Biochemist: Leucine, methionine and phenylalanine side chains line this site, with polar and charged groups around them. How does a binder cover that oily surface without burying an unpaired charge? The target is an IrrE N-terminal-like domain-containing protein from Erysipelotrichaceae.

Target sequence: MRIPNKVIINAVPYKVNVRCDLRMGPDYASEIFEADQEINIRDYSGKDTMKVSFLHECIHGMLYSLGYVKHDEKMIDGLAHQLYAFIKDNPEIFKGETKK

Starting 70-residue minibinder: MSKKVKKTIDKFYNLFAPQANKTDMDEMLLALAANIMKTLLKLSGFSKKEQKEISDEVIKRLKKKLKKKN

This is the structural model for those sequences.
């Protein structure tokens, strides 16, 4: 799985930037700004952490697109890790690279 | 139902089922699961019929689990 430079979440395209400095500062591994259609991933995290962080923000984007204002961070973090493992462990389900 | 489809249903269910015990927002979990499966199954080799069969069965099982939680 590779981190794309663009992801479409329910027809809304998000620009995905892998960069060294996040808008929210150094204590964050990733961030999403739904109104700006922007996802930023910190480039000096571990490679697997960067991929999990990307999935975490995609889940936030999905919840936003479904109209949910309150996002359960514990559920999202757990699901992002499980989803990453699912994608890595089941390459036969996916034809090539995943965009999730 | 093929063995590959049945196995994929089990895998998706096991992906989402642990979250049922961690959230009070059952409808949010169901909507999120449906959305994730729609996205991932489009990247699969499954036919559209198989994709619907997988997602419908996983959602059915998740609804049962969420009902038992209450």
């Amino acid at each position: 799985m590779r981190i794309p430079n663009k992801v479409i979440i329910n027809a809304v395209p998000y620009k995905v930037n892998v960069r060294c400095d996040l808008r929210m500062g150094p204590d964050y591994a990733s961030e999403i700004f739904e109104a700006d259609q922007e996802i930023n991933i910190r480039d000096y995290s571990g490679k697997d952490t960067m991929k999990v962080s990307f999935l975490h923000e995609c889940i936030h984007g999905m919840l936003y697109s479904l109209g949910y204002v309150k996002h359960d961070e514990k559920m999202i973090d757990g699901l992002a890790h499980q989803l990453y493992a699912f994608i890595k462990d089941n390459p036969e389900i996916f034809k090539g690279e995943t965009k999730k | 139902m093929s063995k590959k489809v049945k196995k994929t249903i089990d895998k998706f269910y096991n992906l989402f089922a642990p979250q049922a015990n961690k959230t009070d927002m059952d409808e949010m979990l169901l909507a999120l699961a449906a959305n994730i499966m729609k996205t991932l199954l489009k990247l699969s080799g499954f036919s559209k019929k198989e994709q619907k069969e997988i997602s419908d069965e996983v959602i059915k099982r998740l609804k049962k689990k969420l009902k038992k939680k209450n």

Structural biologist: Every structure and binding effect here is computed, not measured. The binder presents mainly its first two helices. Its Leu32, on helix 2, lies against the target's Ile59, Met62, Leu63 and Leu79, while Leu15, on helix 1, meets the target's Gln82, Leu83 and Phe86. The starting design is the current lead.

Biochemist: Do the binder mutations Leu15Gln, Leu32Val, Leu43Ser and Ser44Leu give the target a stronger partner?

Structural biologist: No, a far weaker one is predicted, with no reliable pose. Glutamine brings a polar amide to a largely oily patch, and valine has less reach than Leu32. Either could hurt, but the mutations cannot be separated.

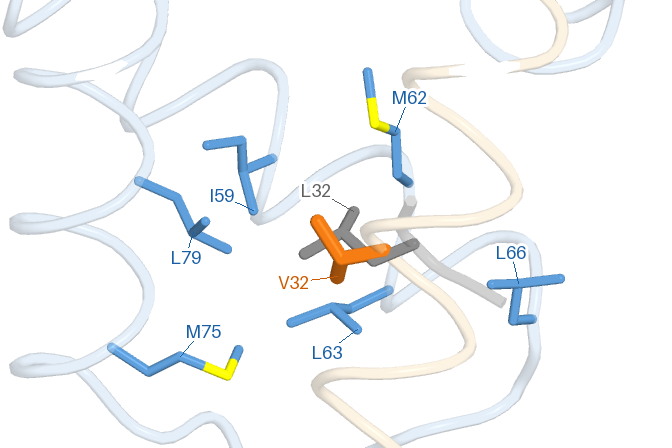
Leu32Val near the target's Ile59, Met62 and Leu79, with the old side chain gray, the new one orange and target residues blue. The close-ups each come from a single predicted structure, whose polar contacts are dashed; the discussion ignores those that don't recur across predictions.

Biochemist: Do Phe16Glu, Gln19Asp and Leu32Val leave the target bound more firmly?

Structural biologist: No, much less firmly, by prediction, and the placement is uncertain. Phe16 rests on the target's Leu79, which Gln19 grazes. Carboxylates there would plausibly shed water without finding a partner.

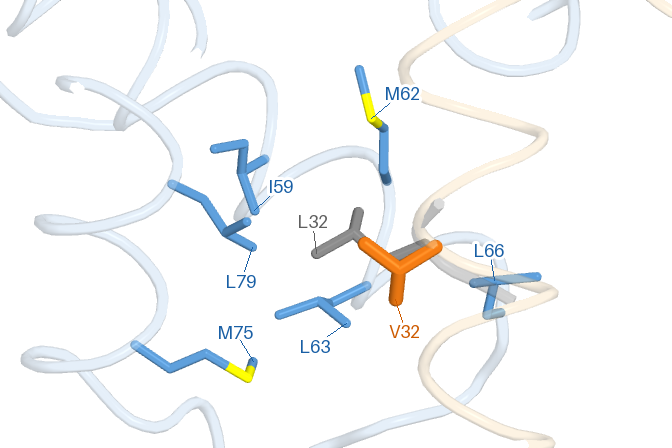
Leu32Val with the target's Ile59, Leu63 and Leu79.

Biochemist: What do Lys11Arg, Met28Tyr, Leu32Val and Leu43Phe do to the strength of the complex?

Structural biologist: They weaken it in the model, leaving no dependable pose. Flexible Met28 fits against the target's Leu63, Tyr68 and Met75, where a rigid ring might struggle. Leu32Val recurs, though never alone.

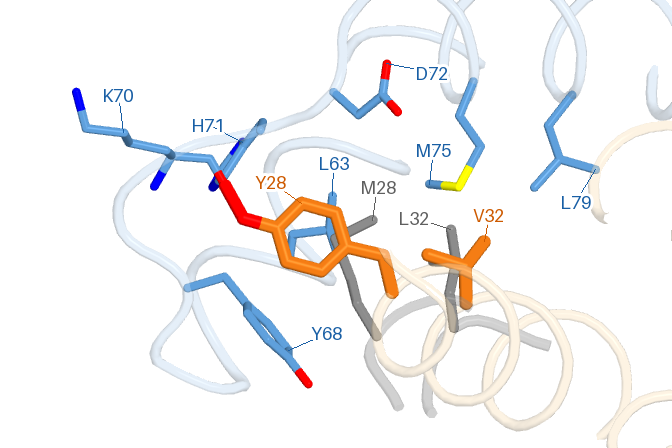
Met28Tyr and Leu32Val with the target's Leu63, Tyr68 and Met75.

Biochemist: With Phe12Val, Phe16Asp, Met25His and Ile36Val, would binding suffer?

Structural biologist: Yes, severely, the prediction says, and the binder finds no settled position. Helix 1 loses the rings that cover the target's Phe86 and Leu79, probably removing important nonpolar surface.

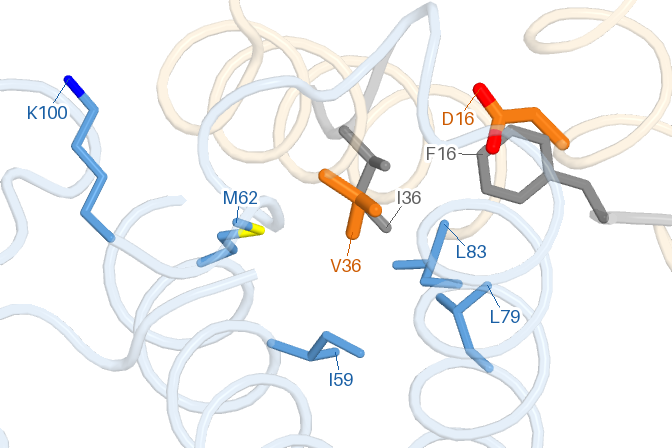
Ile36Val and Phe16Asp with the target's Met62, Leu79 and Leu83.

Biochemist: Could Gln19Glu, Lys22Phe, Ala31Val and Ile36Tyr give a tighter hold?

Structural biologist: No, a far looser hold is expected, without a trustworthy pose. Ile36 sits against the target's Met62 and Leu83, where tyrosine may be too large. The new charge near the target's Leu79 is another suspect.

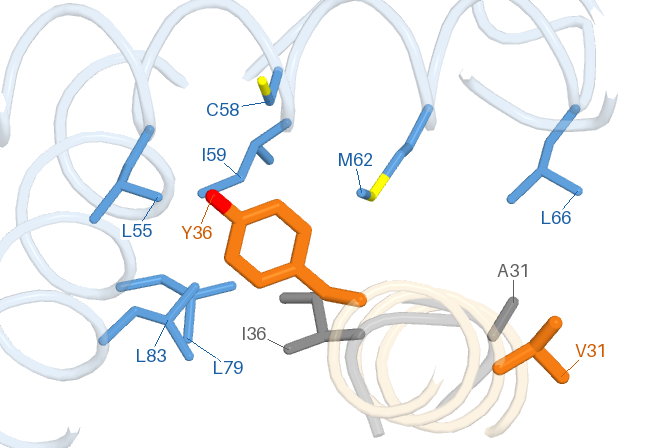
Ile36Tyr and Ala31Val with the target's Met62, Leu66 and Leu83.

Biochemist: What are Phe16Tyr and Leu32Tyr likely to do to binding?

Structural biologist: Diminish it greatly, according to a model that cannot place the binder with confidence. Both add hydroxyls to hydrophobic contacts, and position 32 also gains bulk, perhaps more than fits.

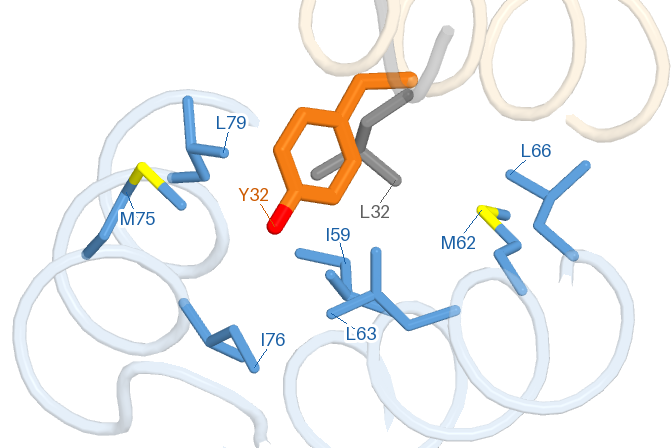
Leu32Tyr with the target's Ile59, Met62, Leu63 and Leu79.

Biochemist: Do Ile9Ala, Leu43Lys and Ser44Thr make a stronger partner?

Structural biologist: Yes, a far stronger one is predicted, and this variant becomes the current lead. Lys43, on helix 2, keeps leucine's contact with the target's Thr98, adds Lys99 and forms a backbone-to-backbone hydrogen bond with Lys95. Lysine may suit this polar edge, although that bond does not use its charge. Thr44, in the following loop, still meets the target's Ile93, and position 9 stays out of steady contact. Elsewhere, the binder's Thr23 gains a hydrogen bond to the target's Asp72. The credit belongs to the set.

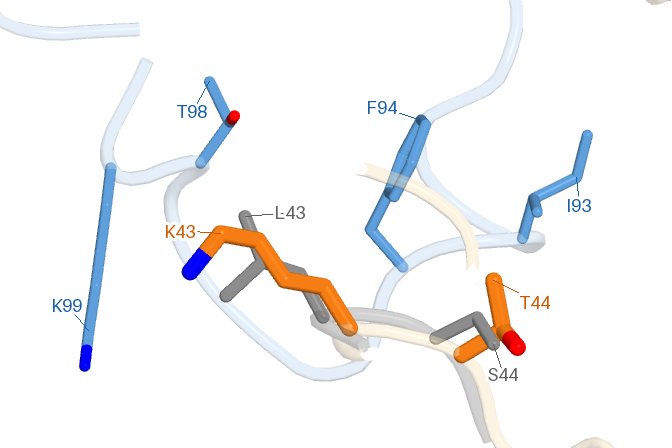
Leu43Lys and Ser44Thr with the target's Ile93, Thr98 and Lys99.

Biochemist: From that lead, do Phe12His and Ala31Trp bind the target more firmly?

Structural biologist: No, far less firmly in the computation, with no convincing pose. Histidine offers the target's Phe86 a smaller, more polar ring. Ala31 already touches the target's Tyr68, so tryptophan may lack room.

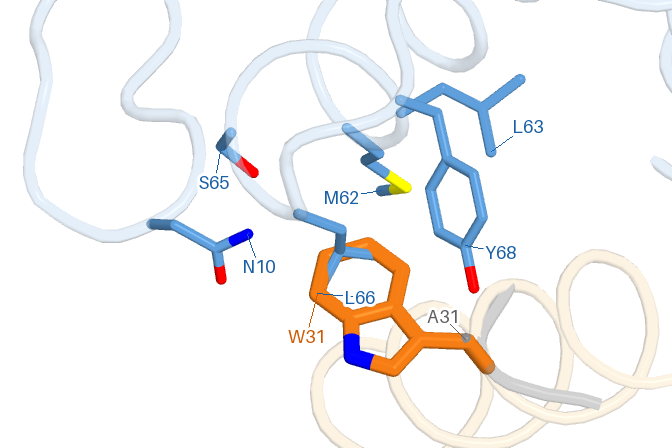
Ala31Trp, overlaid on the earlier design's pose, with the target's Leu66 and Tyr68.

Biochemist: How do Phe16Tyr, Gln19Met and Leu32Met affect the complex's strength?

Structural biologist: They are predicted to weaken it. Tyr16 keeps the target's Leu79, but Met19 lets go of the target's Met75, and Met32 trades the target's Met62 for Met75. The hydrogen bond from the binder's Thr23 also disappears. Staying hydrophobic seems insufficient, so shape may matter too.

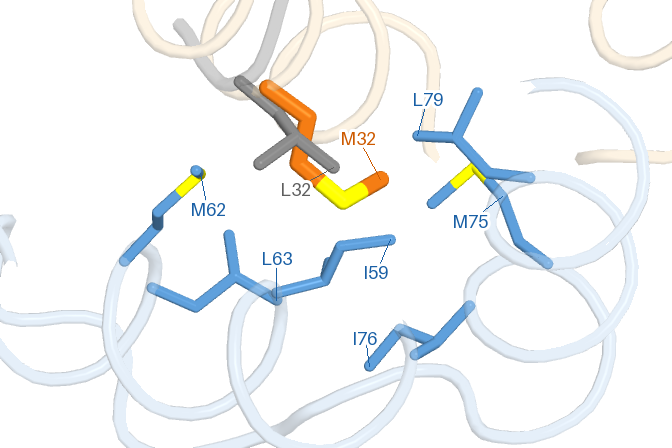
Leu32Met with the target's Ile59, Met62 and Met75.

Biochemist: Would binding suffer with Met28Trp and Leu32Phe?

Structural biologist: Yes, a large loss is computed, and the pose is unresolved. These residues sit a helical turn apart and share the target's Leu63, so enlarging both probably crowds it.

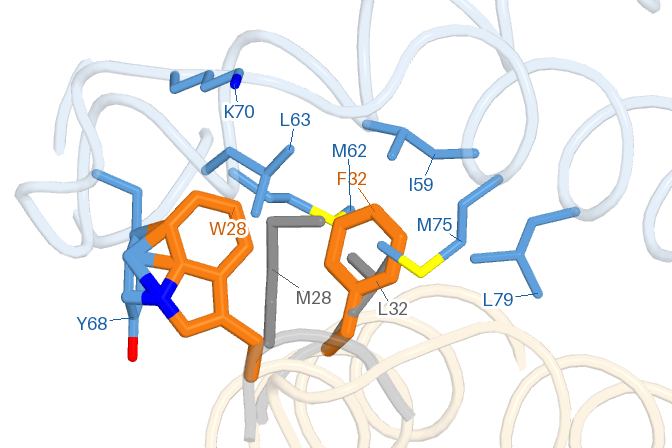
Met28Trp and Leu32Phe with the target's Leu63, Tyr68 and Met75.

Biochemist: Could Leu29Trp and Asn35His tighten the hold?

Structural biologist: No, the predicted hold stays similar, so the lead stands. On helix 2, Trp29 keeps the target's Met75 and reaches Leu79, while His35 touches the target's Asn10 without asparagine's hydrogen bond. The Thr23 bond goes too. Gains and losses may cancel.

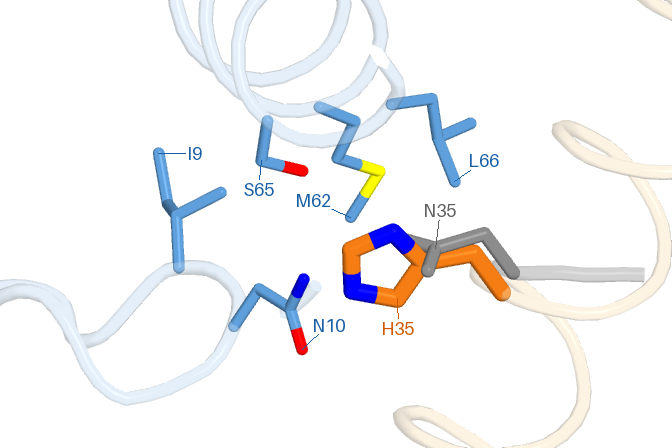
Asn35His with the target's Asn10 and Met62.

Biochemist: What should Lys22Asn and Leu29Tyr do to binding?

Structural biologist: Enhance it, by prediction, making this variant the current lead. Lys22, on helix 1, only brushes the target's Asp72, whereas Asn22 settles against the target's Met75. Tyr29 retains leucine's contact with that methionine, and Leu32 now joins them. Better coverage of Met75 may explain the gain, although some helix 1 contacts lapse.

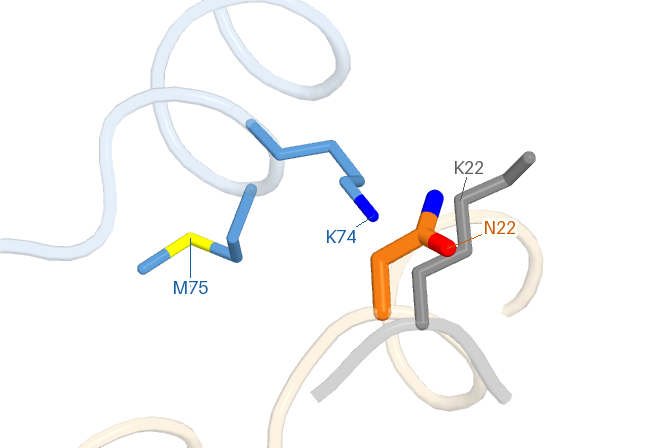
Lys22Asn with the target's Lys74 and Met75.

Biochemist: Do Leu15Tyr, Asn22Ala, Tyr29Glu and Leu32Phe yield a stronger partner?

Structural biologist: No, a much weaker one is expected, with no credible placement. Around the target's Met75, one side chain shrinks and another becomes charged, while rings replace both central leucines. Any of these could contribute.

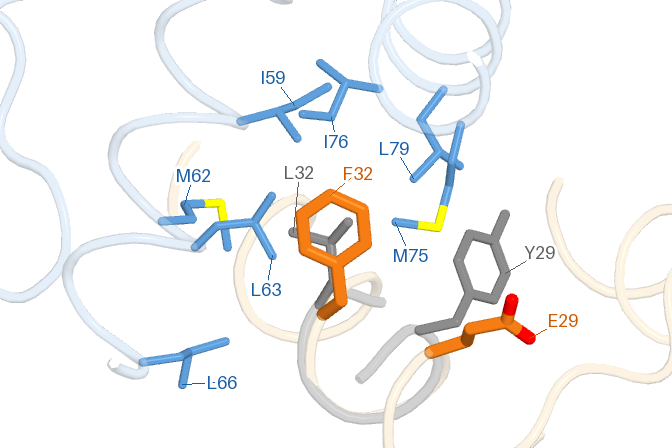
Leu32Phe and Tyr29Glu with the target's Met62, Met75 and Leu79.

Biochemist: Do Asn14Gly and Ile36Val leave the target held more firmly?

Structural biologist: No, about as firmly in the model, so neither is kept. Position 14, on helix 1, has no lasting target contact either way, and Val36 preserves the contact with the target's Met62. Ile36Val therefore seems unlikely to explain the earlier loss with Phe12Val and Phe16Asp.

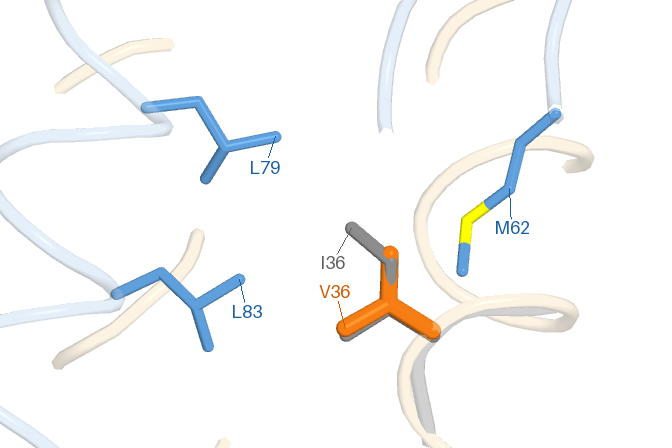
Ile36Val with the target's Met62 and Leu83.

Biochemist: What do Asn22Tyr, Met25Asp, Ala31Ser and Lys68Ala do to the complex?

Structural biologist: They strengthen it, by prediction, and this variant becomes the current lead. Position 22 switches from the target's Met75 to Lys74, whose long side chain can suit an aromatic ring. Asp25, in a loop, only skims the target's Tyr68, which Met25 lay against. Ser31 makes glancing contact, and Ala68, on helix 3, nothing steady. These contacts do not clearly explain the gain.

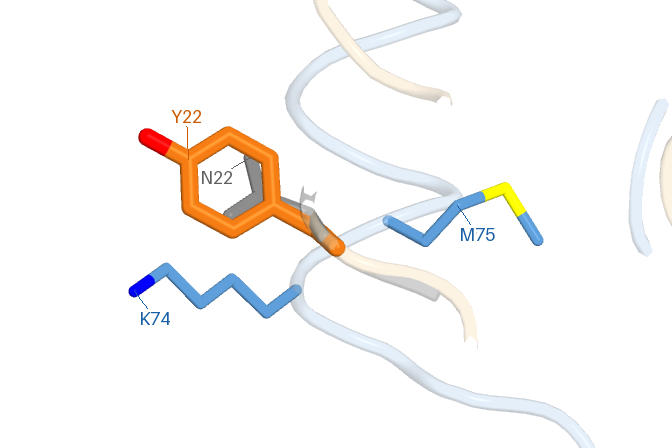
Asn22Tyr with the target's Lys74 and Met75.

Biochemist: Would Lys11Phe, Gln19Asn, Leu40Val and Thr44Tyr hurt binding?

Structural biologist: Yes, badly, in the prediction. Phe11 forfeits lysine's hydrogen bond to the target's Asn90 and salt bridge with Glu92. It takes up the target's Phe86, which the binder's Phe12, Leu15 and position 40 all lose. Tyr44 leaves the target's Ile93 for Ile87, Phe94 and Glu97. The new packing apparently cannot compensate.

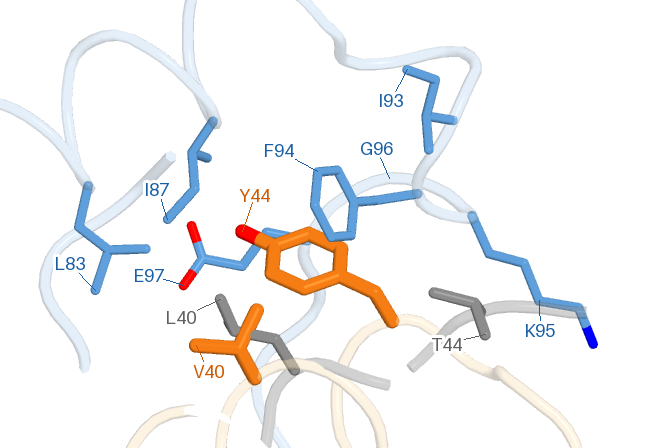
Thr44Tyr and Leu40Val with the target's Ile87, Ile93 and Phe94.

Biochemist: Could Lys11Phe and Met28Leu give a tighter hold?

Structural biologist: No, the modelled hold is far looser. Phe11 meets the target's Phe86, Asn90 and Ile93 but again lacks lysine's polar bonds. Leu28 keeps the target's Leu63 and Tyr68 yet misses Met75, as Leu32 now does. Either loss could matter.

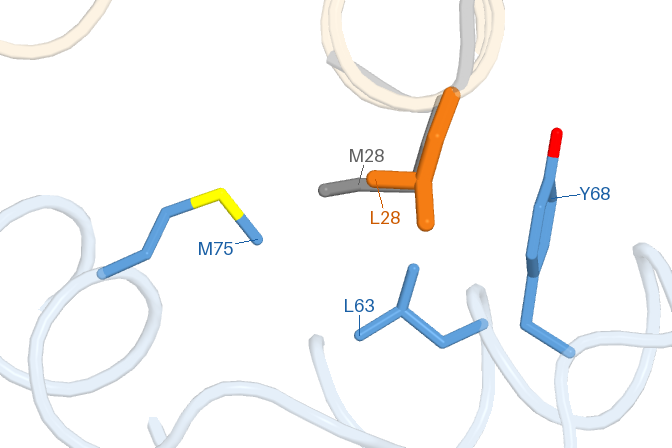
Met28Leu with the target's Leu63, Tyr68 and Met75.

Biochemist: Which design comes out best?

Structural biologist: The current lead, carrying Ile9Ala, Lys22Tyr, Met25Asp, Leu29Tyr, Ala31Ser, Leu43Lys, Ser44Thr and Lys68Ala. It has a confidently modelled interface and is predicted to bind far better than the start.

Final sequence: MSKKVKKTADKFYNLFAPQANYTDDDEMYLSLAANIMKTLLKKTGFSKKEQKEISDEVIKRLKKKLKAKN

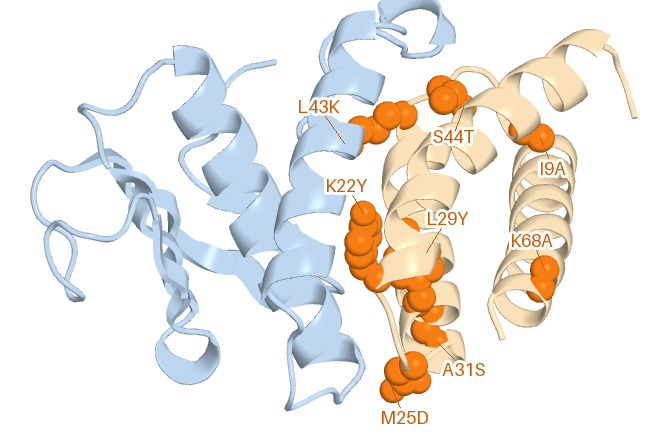
The whole final complex, with the target pale blue, the binder pale orange and side chains that differ from the start as orange spheres.

Biochemist: So what does this target want from a binder?

Structural biologist: The predictions favor preserving the hydrophobic core and varying its rim, though mutations always come in groups, so individual preferences are inferred. On helix 2, that means leucine at 32, flexible methionine at 28, isoleucine or valine at 36 and leucine at 40. On helix 1, Phe12, Leu15 and Phe16 cover the target's Phe86, Leu83 and Leu79, while Lys11 supplies a positive charge for the target's Glu92.

At the rim, they favor tyrosines at 22 and 29 against the target's Lys74 and Met75, with lysine at 43 and threonine at 44 near the target's tail. They argue against carboxylates facing the target's Leu79, bulky rings at binder positions 28, 31, 32 and 36, shortening Leu32, and trading Lys11's polar bonds for hydrophobic contact.